Antibody Fv design against a CRM domain-containing protein

The target is a CRM domain-containing protein from a Gammaproteobacteria bacterium.

Target sequence: MFKKNAQKKYLRKLGHKLKPVVFIGNSGLSESVLKELFSTINHHELIKIKIKASNRIIRDQIIDEICKKTATQLVTQIGGIALIYKKNPETPKIKLPK

Starting binder, with heavy (HC) and light (LC) chains each numbered sequentially: VH: EVQLVQSGAEVKKPGESLKISCKGSGYTFTKSRLHWVRQAPGQRLEWMGSIDAGTAEPAYNQKFKDRFVFSLDTSVSTAYLQISSLKAEDTAVYYCARRDPGNRGYWGQGTTVTVSS VL: DIQMTQSPSSVSASVGDRVTITCSASQGFSLNHNWYQQKPGKAPKLLIYHAFNLQSGVPSRFSGSGSGTDFTLTISSLQPEDFATYYCQYVLDDRRTFGGGTKLEIK

A model of the two together, with the target as the first chain:
Amino acid sequence: MFKKNAQKKYLRKLGHKLKPVVFIGNSGLSESVLKELFSTINHHELIKIKIKASNRIIRDQIIDEICKKTATQLVTQIGGIALIYKKNPETPKIKLPK
Amino acid sequence: EVQLVQSGAEVKKPGESLKISCKGSGYTFTKSRLHWVRQAPGQRLEWMGSIDAGTAEPAYNQKFKDRFVFSLDTSVSTAYLQISSLKAEDTAVYYCARRDPGNRGYWGQGTTVTVSS
Amino acid sequence: DIQMTQSPSSVSASVGDRVTITCSASQGFSLNHNWYQQKPGKAPKLLIYHAFNLQSGVPSRFSGSGSGTDFTLTISSLQPEDFATYYCQYVLDDRRTFGGGTKLEIK
């Protein structure tokens, strides 16, 4: 959970120009997709993902499951594109504002 | 080659203090978090805490908030674990450890501390 | 805080046996779950990181899996060098919790 709106704003600004690097299709959230996602977020700390789902309810459920299983936080979502953040616990790269 | 080299074995009496060193080489010391792990004879691994080598901010396991202090000297790429008011139950092997961005794990060789009357 | 229950605490097995070691977290569903091997007098060695990934140089007979809060380490065919103590570890933010360990002994 972000402690201050300034942190969320900073991450939103940082992520604005990013392109999606992980794509989740209609088959949903498989074990192999989770592995790729966890590896990618730990490496970059801030990534965009694109979710292709049959409806908005299923899409939002997939995003929630991603955040729980990868211990990530949702920064912002625009349609099927979600910006997610996780501090690398060993080699952090992004310094959040106080 | 990445290495974590720890100071040598210590034999101490209860009430004394000691300071264990852990020198890192082969990586950017200030861009990594260093962990301290304790193992009493025949016992499990215990995570004691860690220190961000870039900011010097420690994070302690609640069990080890009292007599244990983590510190750094970044000019010589070295982390320190200071233990004060030693007790017999502090007898253990103490390790420093880190993970790199590629998820390789690195451990010091361990420092054996014996506290006896 | 998250508690880790590792089982069994010890296992006696023969060369060629299949061994499975389980670690259960009291809560949490993150894949940041590691497995370590430790031989007497030596520092632990990372075998598996992020639940499923073999560390470089680790033989393919080692594998990791996970479902919800339960995670397993499997050795498909024991070799003489595999007799050691094994620890799971869960990572939450900058904190770590080790399991109680499993001592794998020769039968």
């Amino acid at each position: 959970m972000f402690k201050k709106n300034a942190q969320k704003k900073y991450l939103r600004k940082l992520g604005h120009k990013l392109k999606p690097v992980v794509f989740i299709g209609n088959s949903g959230l498989s074990e192999s997709v989770l592995k790729e996602l966890f590896s990618t977020i730990n490496h970059h700390e801030l990534i965009k993902i694109k979710i292709k789902a049959s409806n908005r309810i299923i899409r939002d459920q997939i995003i929630d499951e991603i955040c729980k299983k990868t211990a990530t936080q949702l920064v912002t979502q625009i349609g099927g594109i979600a910006l997610i953040y996780k501090k690398n616990p060993e080699t952090p790269k992004i310094k959040l504002p106080k | 080659e990445v290495q974590l080299v720890q100071s040598g074995a210590e034999v101490k009496k209860p009430g004394e203090s000691l300071k264990i060193s852990c020198k890192g080489s082969g990586y950017t010391f200030t861009k990594s978090r260093l962990h301290w792990v304790r193992q009493a004879p025949g016992q499990r691994l215990e995570w004691m805490g860690s220190i961000d080598a870039g900011t010097a901010e420690p994070a302690y396991n609640q069990k080890f908030k009292d007599r244990f202090v983590f510190s750094l000297d970044t000019s010589v790429s070295t982390a320190y674990l200071q233990i004060s008011s030693l007790k017999a139950e502090d007898t253990a092997v103490y390790y420093c450890a880190r993970r790199d961005p590629g998820n390789r794990g690195y451990w010091g060789q361990g420092t054996t501390v014996t506290v006896s009357s | 805080d998250i508690q880790m229950t590792q089982s069994p605490s010890s296992v006696s097995a023969s060369v060629g046996d299949r061994v499975t070691i389980t670690c259960s977290a009291s809560q949490g569903f993150s894949l940041n779950h590691n497995w370590y091997q430790q031989k007497p007098g030596k520092a632990p060695k990372l075998l598996i990181y992020h639940a499923f990934n073999l560390q470089s140089g680790v033989p393919s007979r080692f594998s990791g899996s996970g479902s919800g809060t339960d995670f397993t380490l499997t050795i498909s065919s024991l070799q003489p060098e595999d007799f050691a103590t094994y620890y799971c570890q869960y990572v939450l933010d900058d904190r770590r919790t080790f399991g109680g360990g499993t001592k794998l002994e020769i039968k």

All structures and effects on binding described here are computed predictions, not laboratory measurements.

Trial 1. Q: Classify the predicted effect of LC S30F on binding as increased, decreased or unchanged. A: Decreased. This CDR-L1 serine rests against target A71, whereas the phenylalanine variant cannot be placed reliably on the target. The ring may be too bulky here. The starting design remains the incumbent.

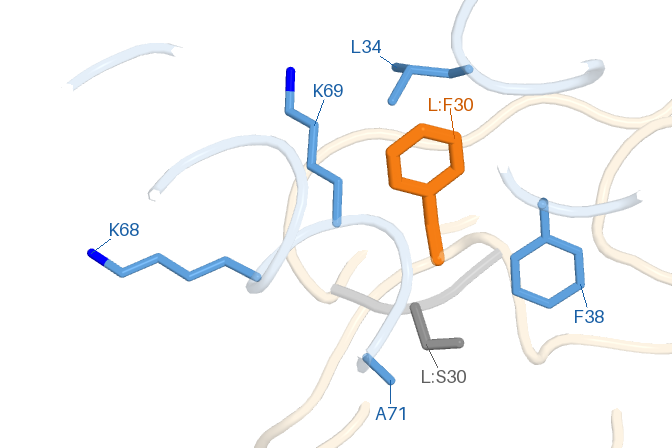
LC S30F, with the old side chain gray, the new one orange, and target L34, F38, K68, K69 and A71 blue. Here and below, any dashes link polar atoms that lie close in one sampled model; the discussion ignores those that don't recur across predictions.

Trial 2. Q: Does LC F29E hurt predicted binding? A: No, it helps. The CDR-L1 phenylalanine only grazes target K68 and K69, while glutamate settles against K68, plausibly drawn by its positive charge. Elsewhere, HC R33 gains packing and a hydrogen bond with target P89, LC F52 replaces LC L31 against target L34, and LC N32 leaves target F38. This variant becomes the incumbent.

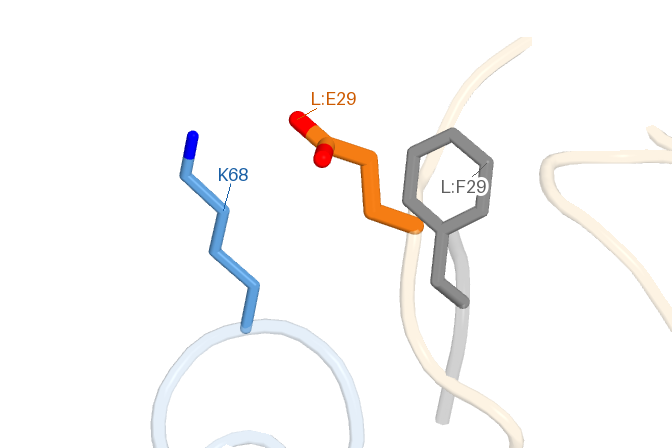
LC F29E beside target K68.

Trial 3. Q: With LC E29 in place, is binding expected to get worse or better with LC S30F? A: Worse, most likely. Serine now just brushes target K68, K69 and A71. Phenylalanine packs against A71, but LC E29 loses its contact with target K68, apparently a poor exchange. The incumbent stays.

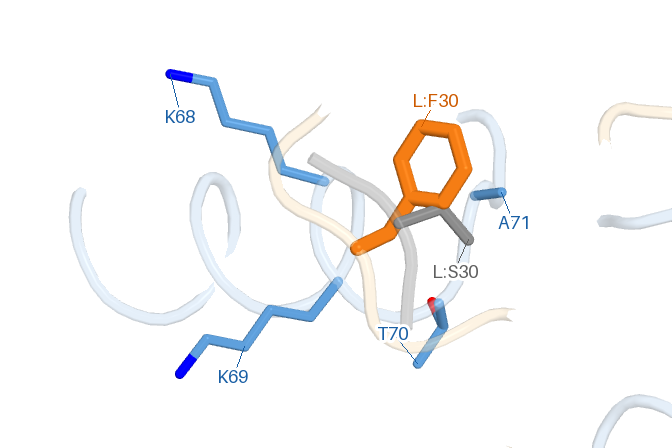
LC S30F with target K68, K69, T70 and A71.

Trial 4. Q: Pick the word for the LC F52Y variant's predicted binding: stronger or weaker? A: Weaker. The CDR-L2 phenylalanine lies against E31, L34 and K35 on a target helix. Tyrosine keeps E31 and K35 but loses L34, suggesting that the more polar ring suits this leucine less well. The substitution is dropped.

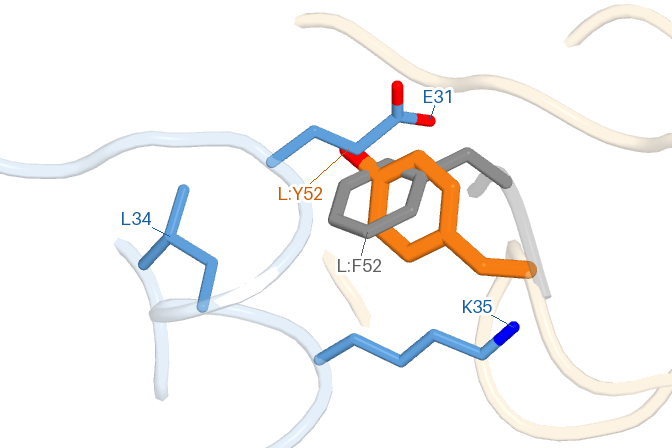
LC F52Y with target E31, L34 and K35.

Trial 5. Q: Classify modelled binding after HC P101E as increased, decreased or unchanged. A: Increased. The CDR-H3 proline contacts target T91. Glutamate instead forms a hydrogen bond to target H43 and a salt bridge with target K93, interactions that proline's side chain cannot offer and that probably explain the gain. LC L31 also regains target L34. This is the new incumbent.

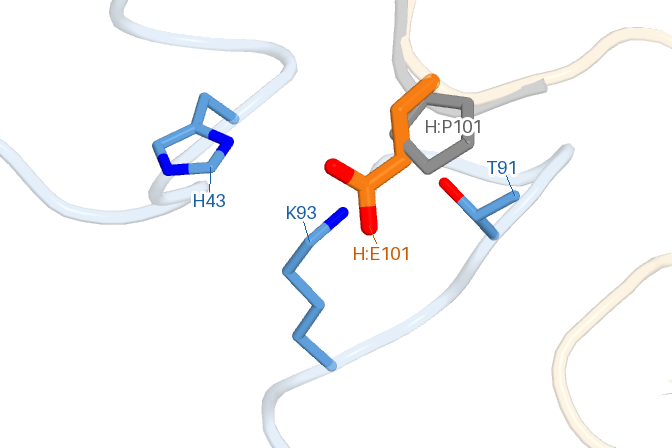
HC P101E with target H43, T91 and K93.

Trial 6. Q: Does LC L31F hurt binding in the model? A: Yes, it does. This CDR-L1 leucine packs against target L34, F38 and K69, and its backbone hydrogen-bonds to that of K69. Phenylalanine keeps L34 and F38 but loses both K69 interactions, perhaps because the larger ring displaces the loop. Although LC N32 recovers target F38, the incumbent stands.

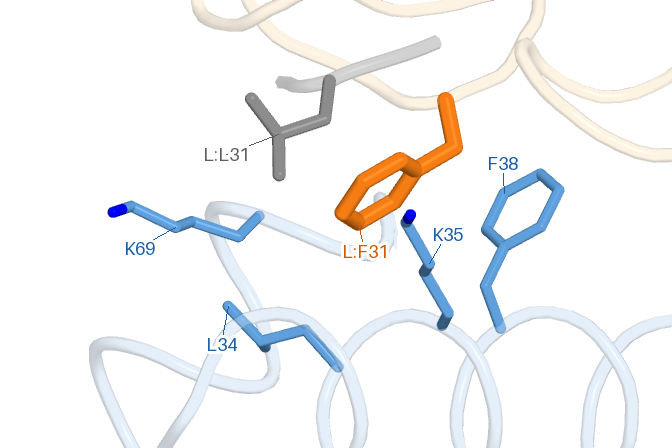
LC L31F with target L34, K35, F38 and K69.

Trial 7. Q: Now that HC E101 is present, does predicted binding get worse or better with LC F52Y? A: Worse, most likely. Phenylalanine touches target E31 and L34, while tyrosine retains only E31. Losing L34 in both backgrounds suggests that this hydrophobic contact matters. Phenylalanine is kept.

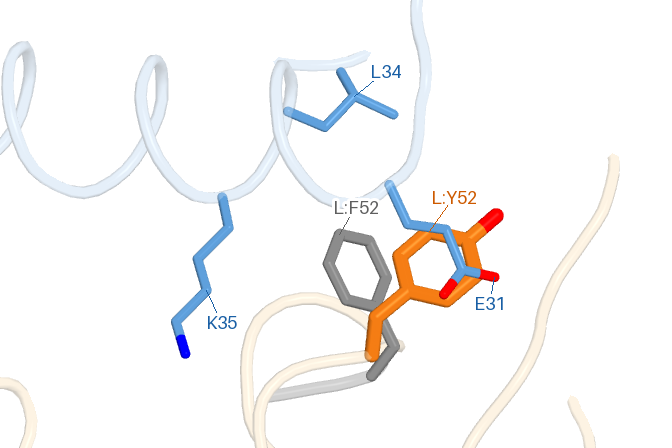
LC F52Y beside target E31, L34 and K35.

Trial 8. Q: Which word fits the LC L31V variant's computed binding: stronger or weaker? A: Weaker, by a wide margin. Valine preserves the target F38 contact and the backbone bond to target K69, but no longer packs against L34 or K69, probably because it is too short. A new hydrogen bond from LC S30 to the target K69 backbone does not compensate. Leucine stays.

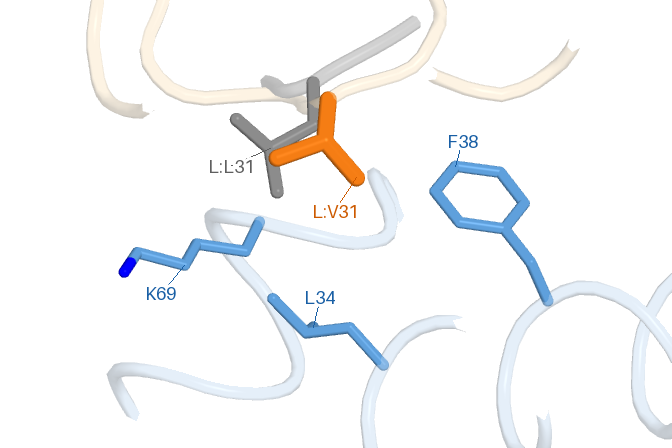
LC L31V with target L34, F38 and K69.

Trial 9. Q: Classify the predicted effect of HC E101Y on binding as increased, decreased or unchanged. A: Greatly decreased. Tyrosine leans against target H43 but gives up the hydrogen bond to it and the salt bridge with target K93. LC L31 also loses target L34. Aromatic packing seems a poor replacement for the carboxylate, and the incumbent holds.

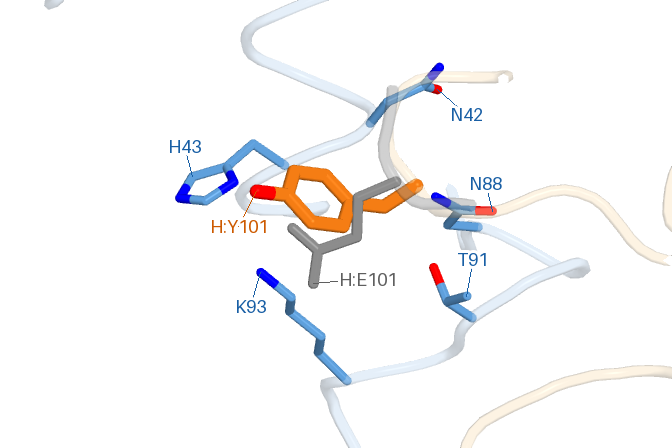
HC E101Y with target N42, H43, N88, T91 and K93.

Trial 10. Q: Does HC R99I hurt predicted binding? A: No, it helps. Both residues at this CDR-H3 position pack against target E90, and LC D94 gains contact with target P89. Arginine makes no salt bridge here, so its charge may be dispensable, though the contacts only partly explain the improvement. The variant becomes the incumbent.

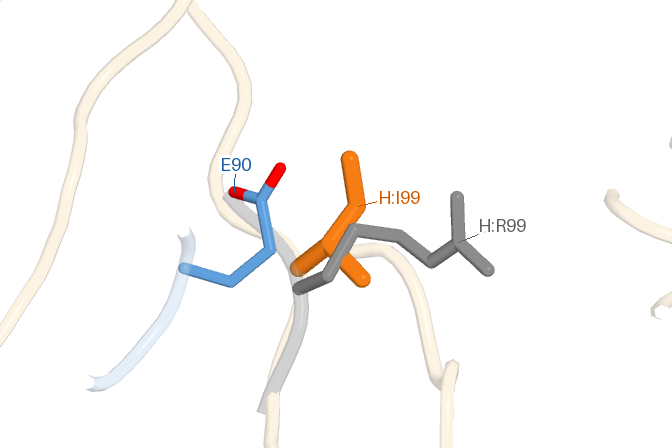
HC R99I beside target E90.

Trial 11. Q: Is binding expected to get worse or better with HC R33H? A: Much worse, most likely. The CDR-H1 arginine packs against target P89 and E90, hydrogen-bonds to the P89 backbone, and pairs backbone to backbone with E90. Histidine yields no dependable complex. Arginine's reach probably outweighs any repulsion from nearby target K87, and it is retained.

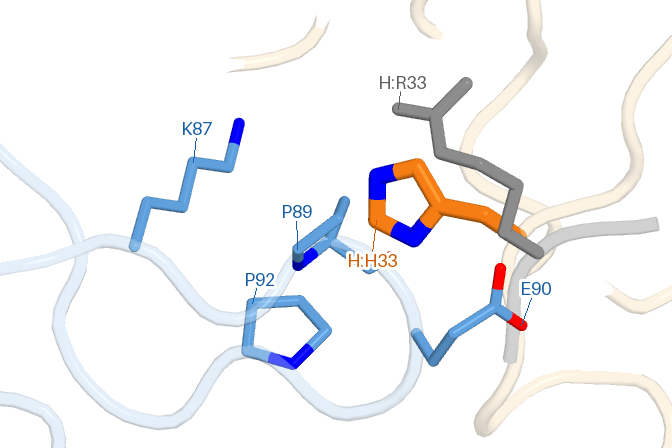
HC R33H with target K87, P89, E90 and P92.

Trial 12. Q: Pick the word for the LC L31Q variant's modelled binding: stronger or weaker? A: Far weaker. Leucine engages target L34, F38 and K69, but with glutamine the binder's placement is uncertain. A polar amide is presumably ill suited to this largely hydrophobic patch. The incumbent stays.

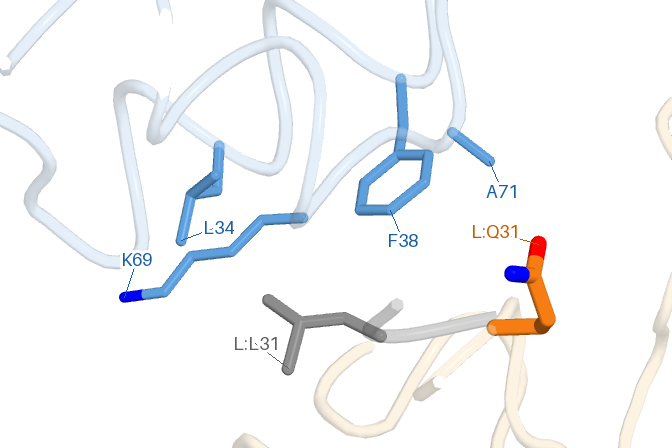
LC L31Q overlaid on the incumbent's pose, with target L34, F38, K69 and A71.

Trial 13. Q: Classify predicted binding after LC D94M as increased, decreased or unchanged. A: Essentially unchanged. Aspartate and methionine at this CDR-L3 position both rest against target P89, so the contact appears not to need a charge. The substitution is not carried forward.

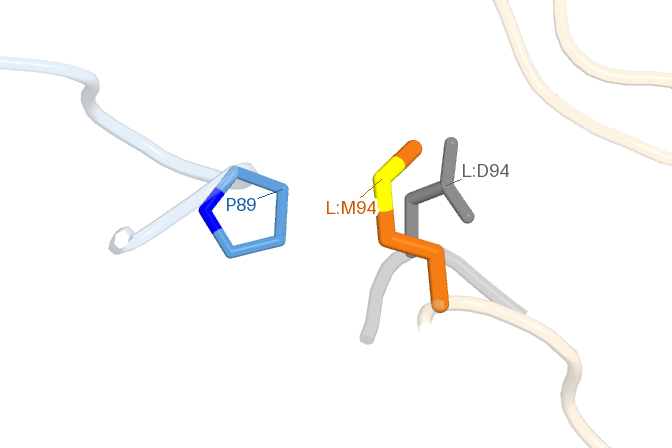
LC D94M beside target P89.

Trial 14. Q: With HC I99 present, does LC L31F hurt computed binding? A: Yes, severely. Leucine holds its contacts with target L34, F38 and K69, whereas phenylalanine now gives no trustworthy arrangement. Excess bulk remains plausible, but the contacts do not explain why the penalty exceeds that in trial 6. Leucine is kept.

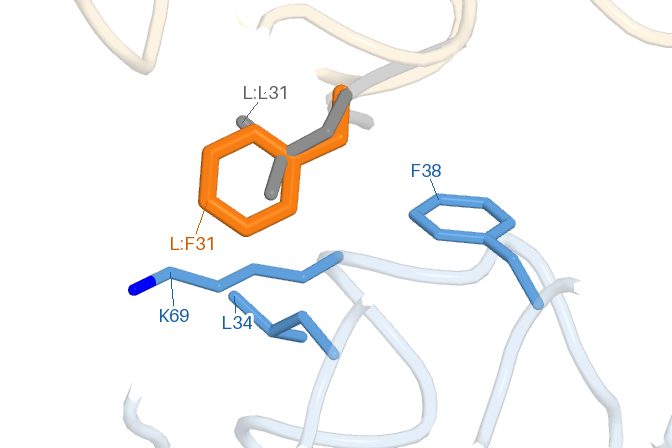
LC L31F overlaid on the incumbent's pose, with target L34, F38 and K69.

Trial 15. Q: Does predicted binding get worse or better with HC E101P? A: Far worse, most likely. Restoring proline removes the side chain that bonds to target H43 and K93, and no reliable complex emerges. Proline is tolerated in earlier designs carrying HC R99, so the incumbent may depend more heavily on glutamate. Glutamate stays.

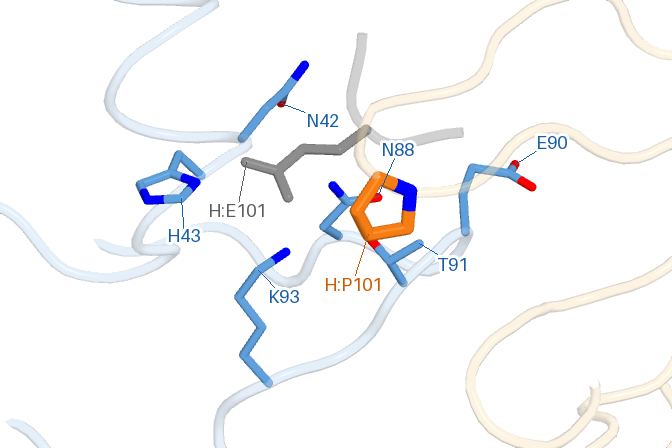
HC E101P overlaid on the incumbent's pose, with target residues including H43, T91 and K93.

The best design overall carries LC F29E, HC P101E and HC R99I. Its predicted binding is far better than that of the starting design, and its interface is modelled with confidence.

Final sequence: VH: EVQLVQSGAEVKKPGESLKISCKGSGYTFTKSRLHWVRQAPGQRLEWMGSIDAGTAEPAYNQKFKDRFVFSLDTSVSTAYLQISSLKAEDTAVYYCARIDEGNRGYWGQGTTVTVSS VL: DIQMTQSPSSVSASVGDRVTITCSASQGESLNHNWYQQKPGKAPKLLIYHAFNLQSGVPSRFSGSGSGTDFTLTISSLQPEDFATYYCQYVLDDRRTFGGGTKLEIK

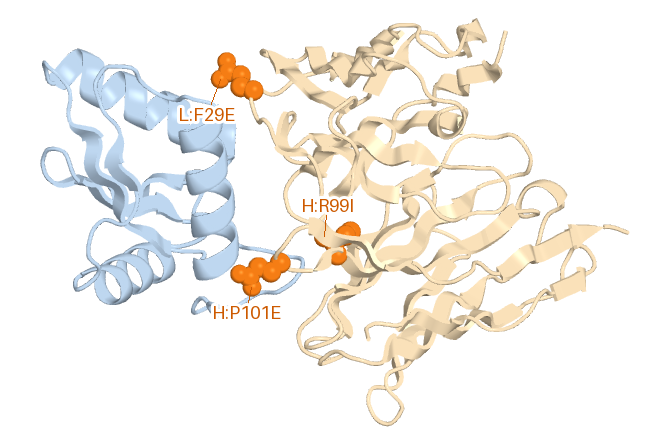
The final complex, with the target pale blue, the binder pale orange, and side chains that differ from the start as orange spheres.

For this target, the predictions favor acidic side chains facing its lysines. HC E101 pairs with target K93 while hydrogen-bonding to H43, and LC E29 forms a salt bridge with target K68 in the final model. The helical patch at target L34 and F38 favors closely fitted hydrophobic residues: leucine at LC 31 and phenylalanine at LC 52.

At the target's P89–E90 loop, the predictions favor arginine at HC 33 and isoleucine at HC 99, while LC 94 accepts aspartate or methionine. HC H35 hydrogen-bonds to target E90 and LC R96 forms a salt bridge with it, although neither is tested by substitution.

The changes to avoid, according to the predictions, are a bulky ring at LC 30, a shorter, aromatic or polar residue at LC 31, tyrosine at LC 52, histidine at HC 33, and loss of the carboxylate at HC 101.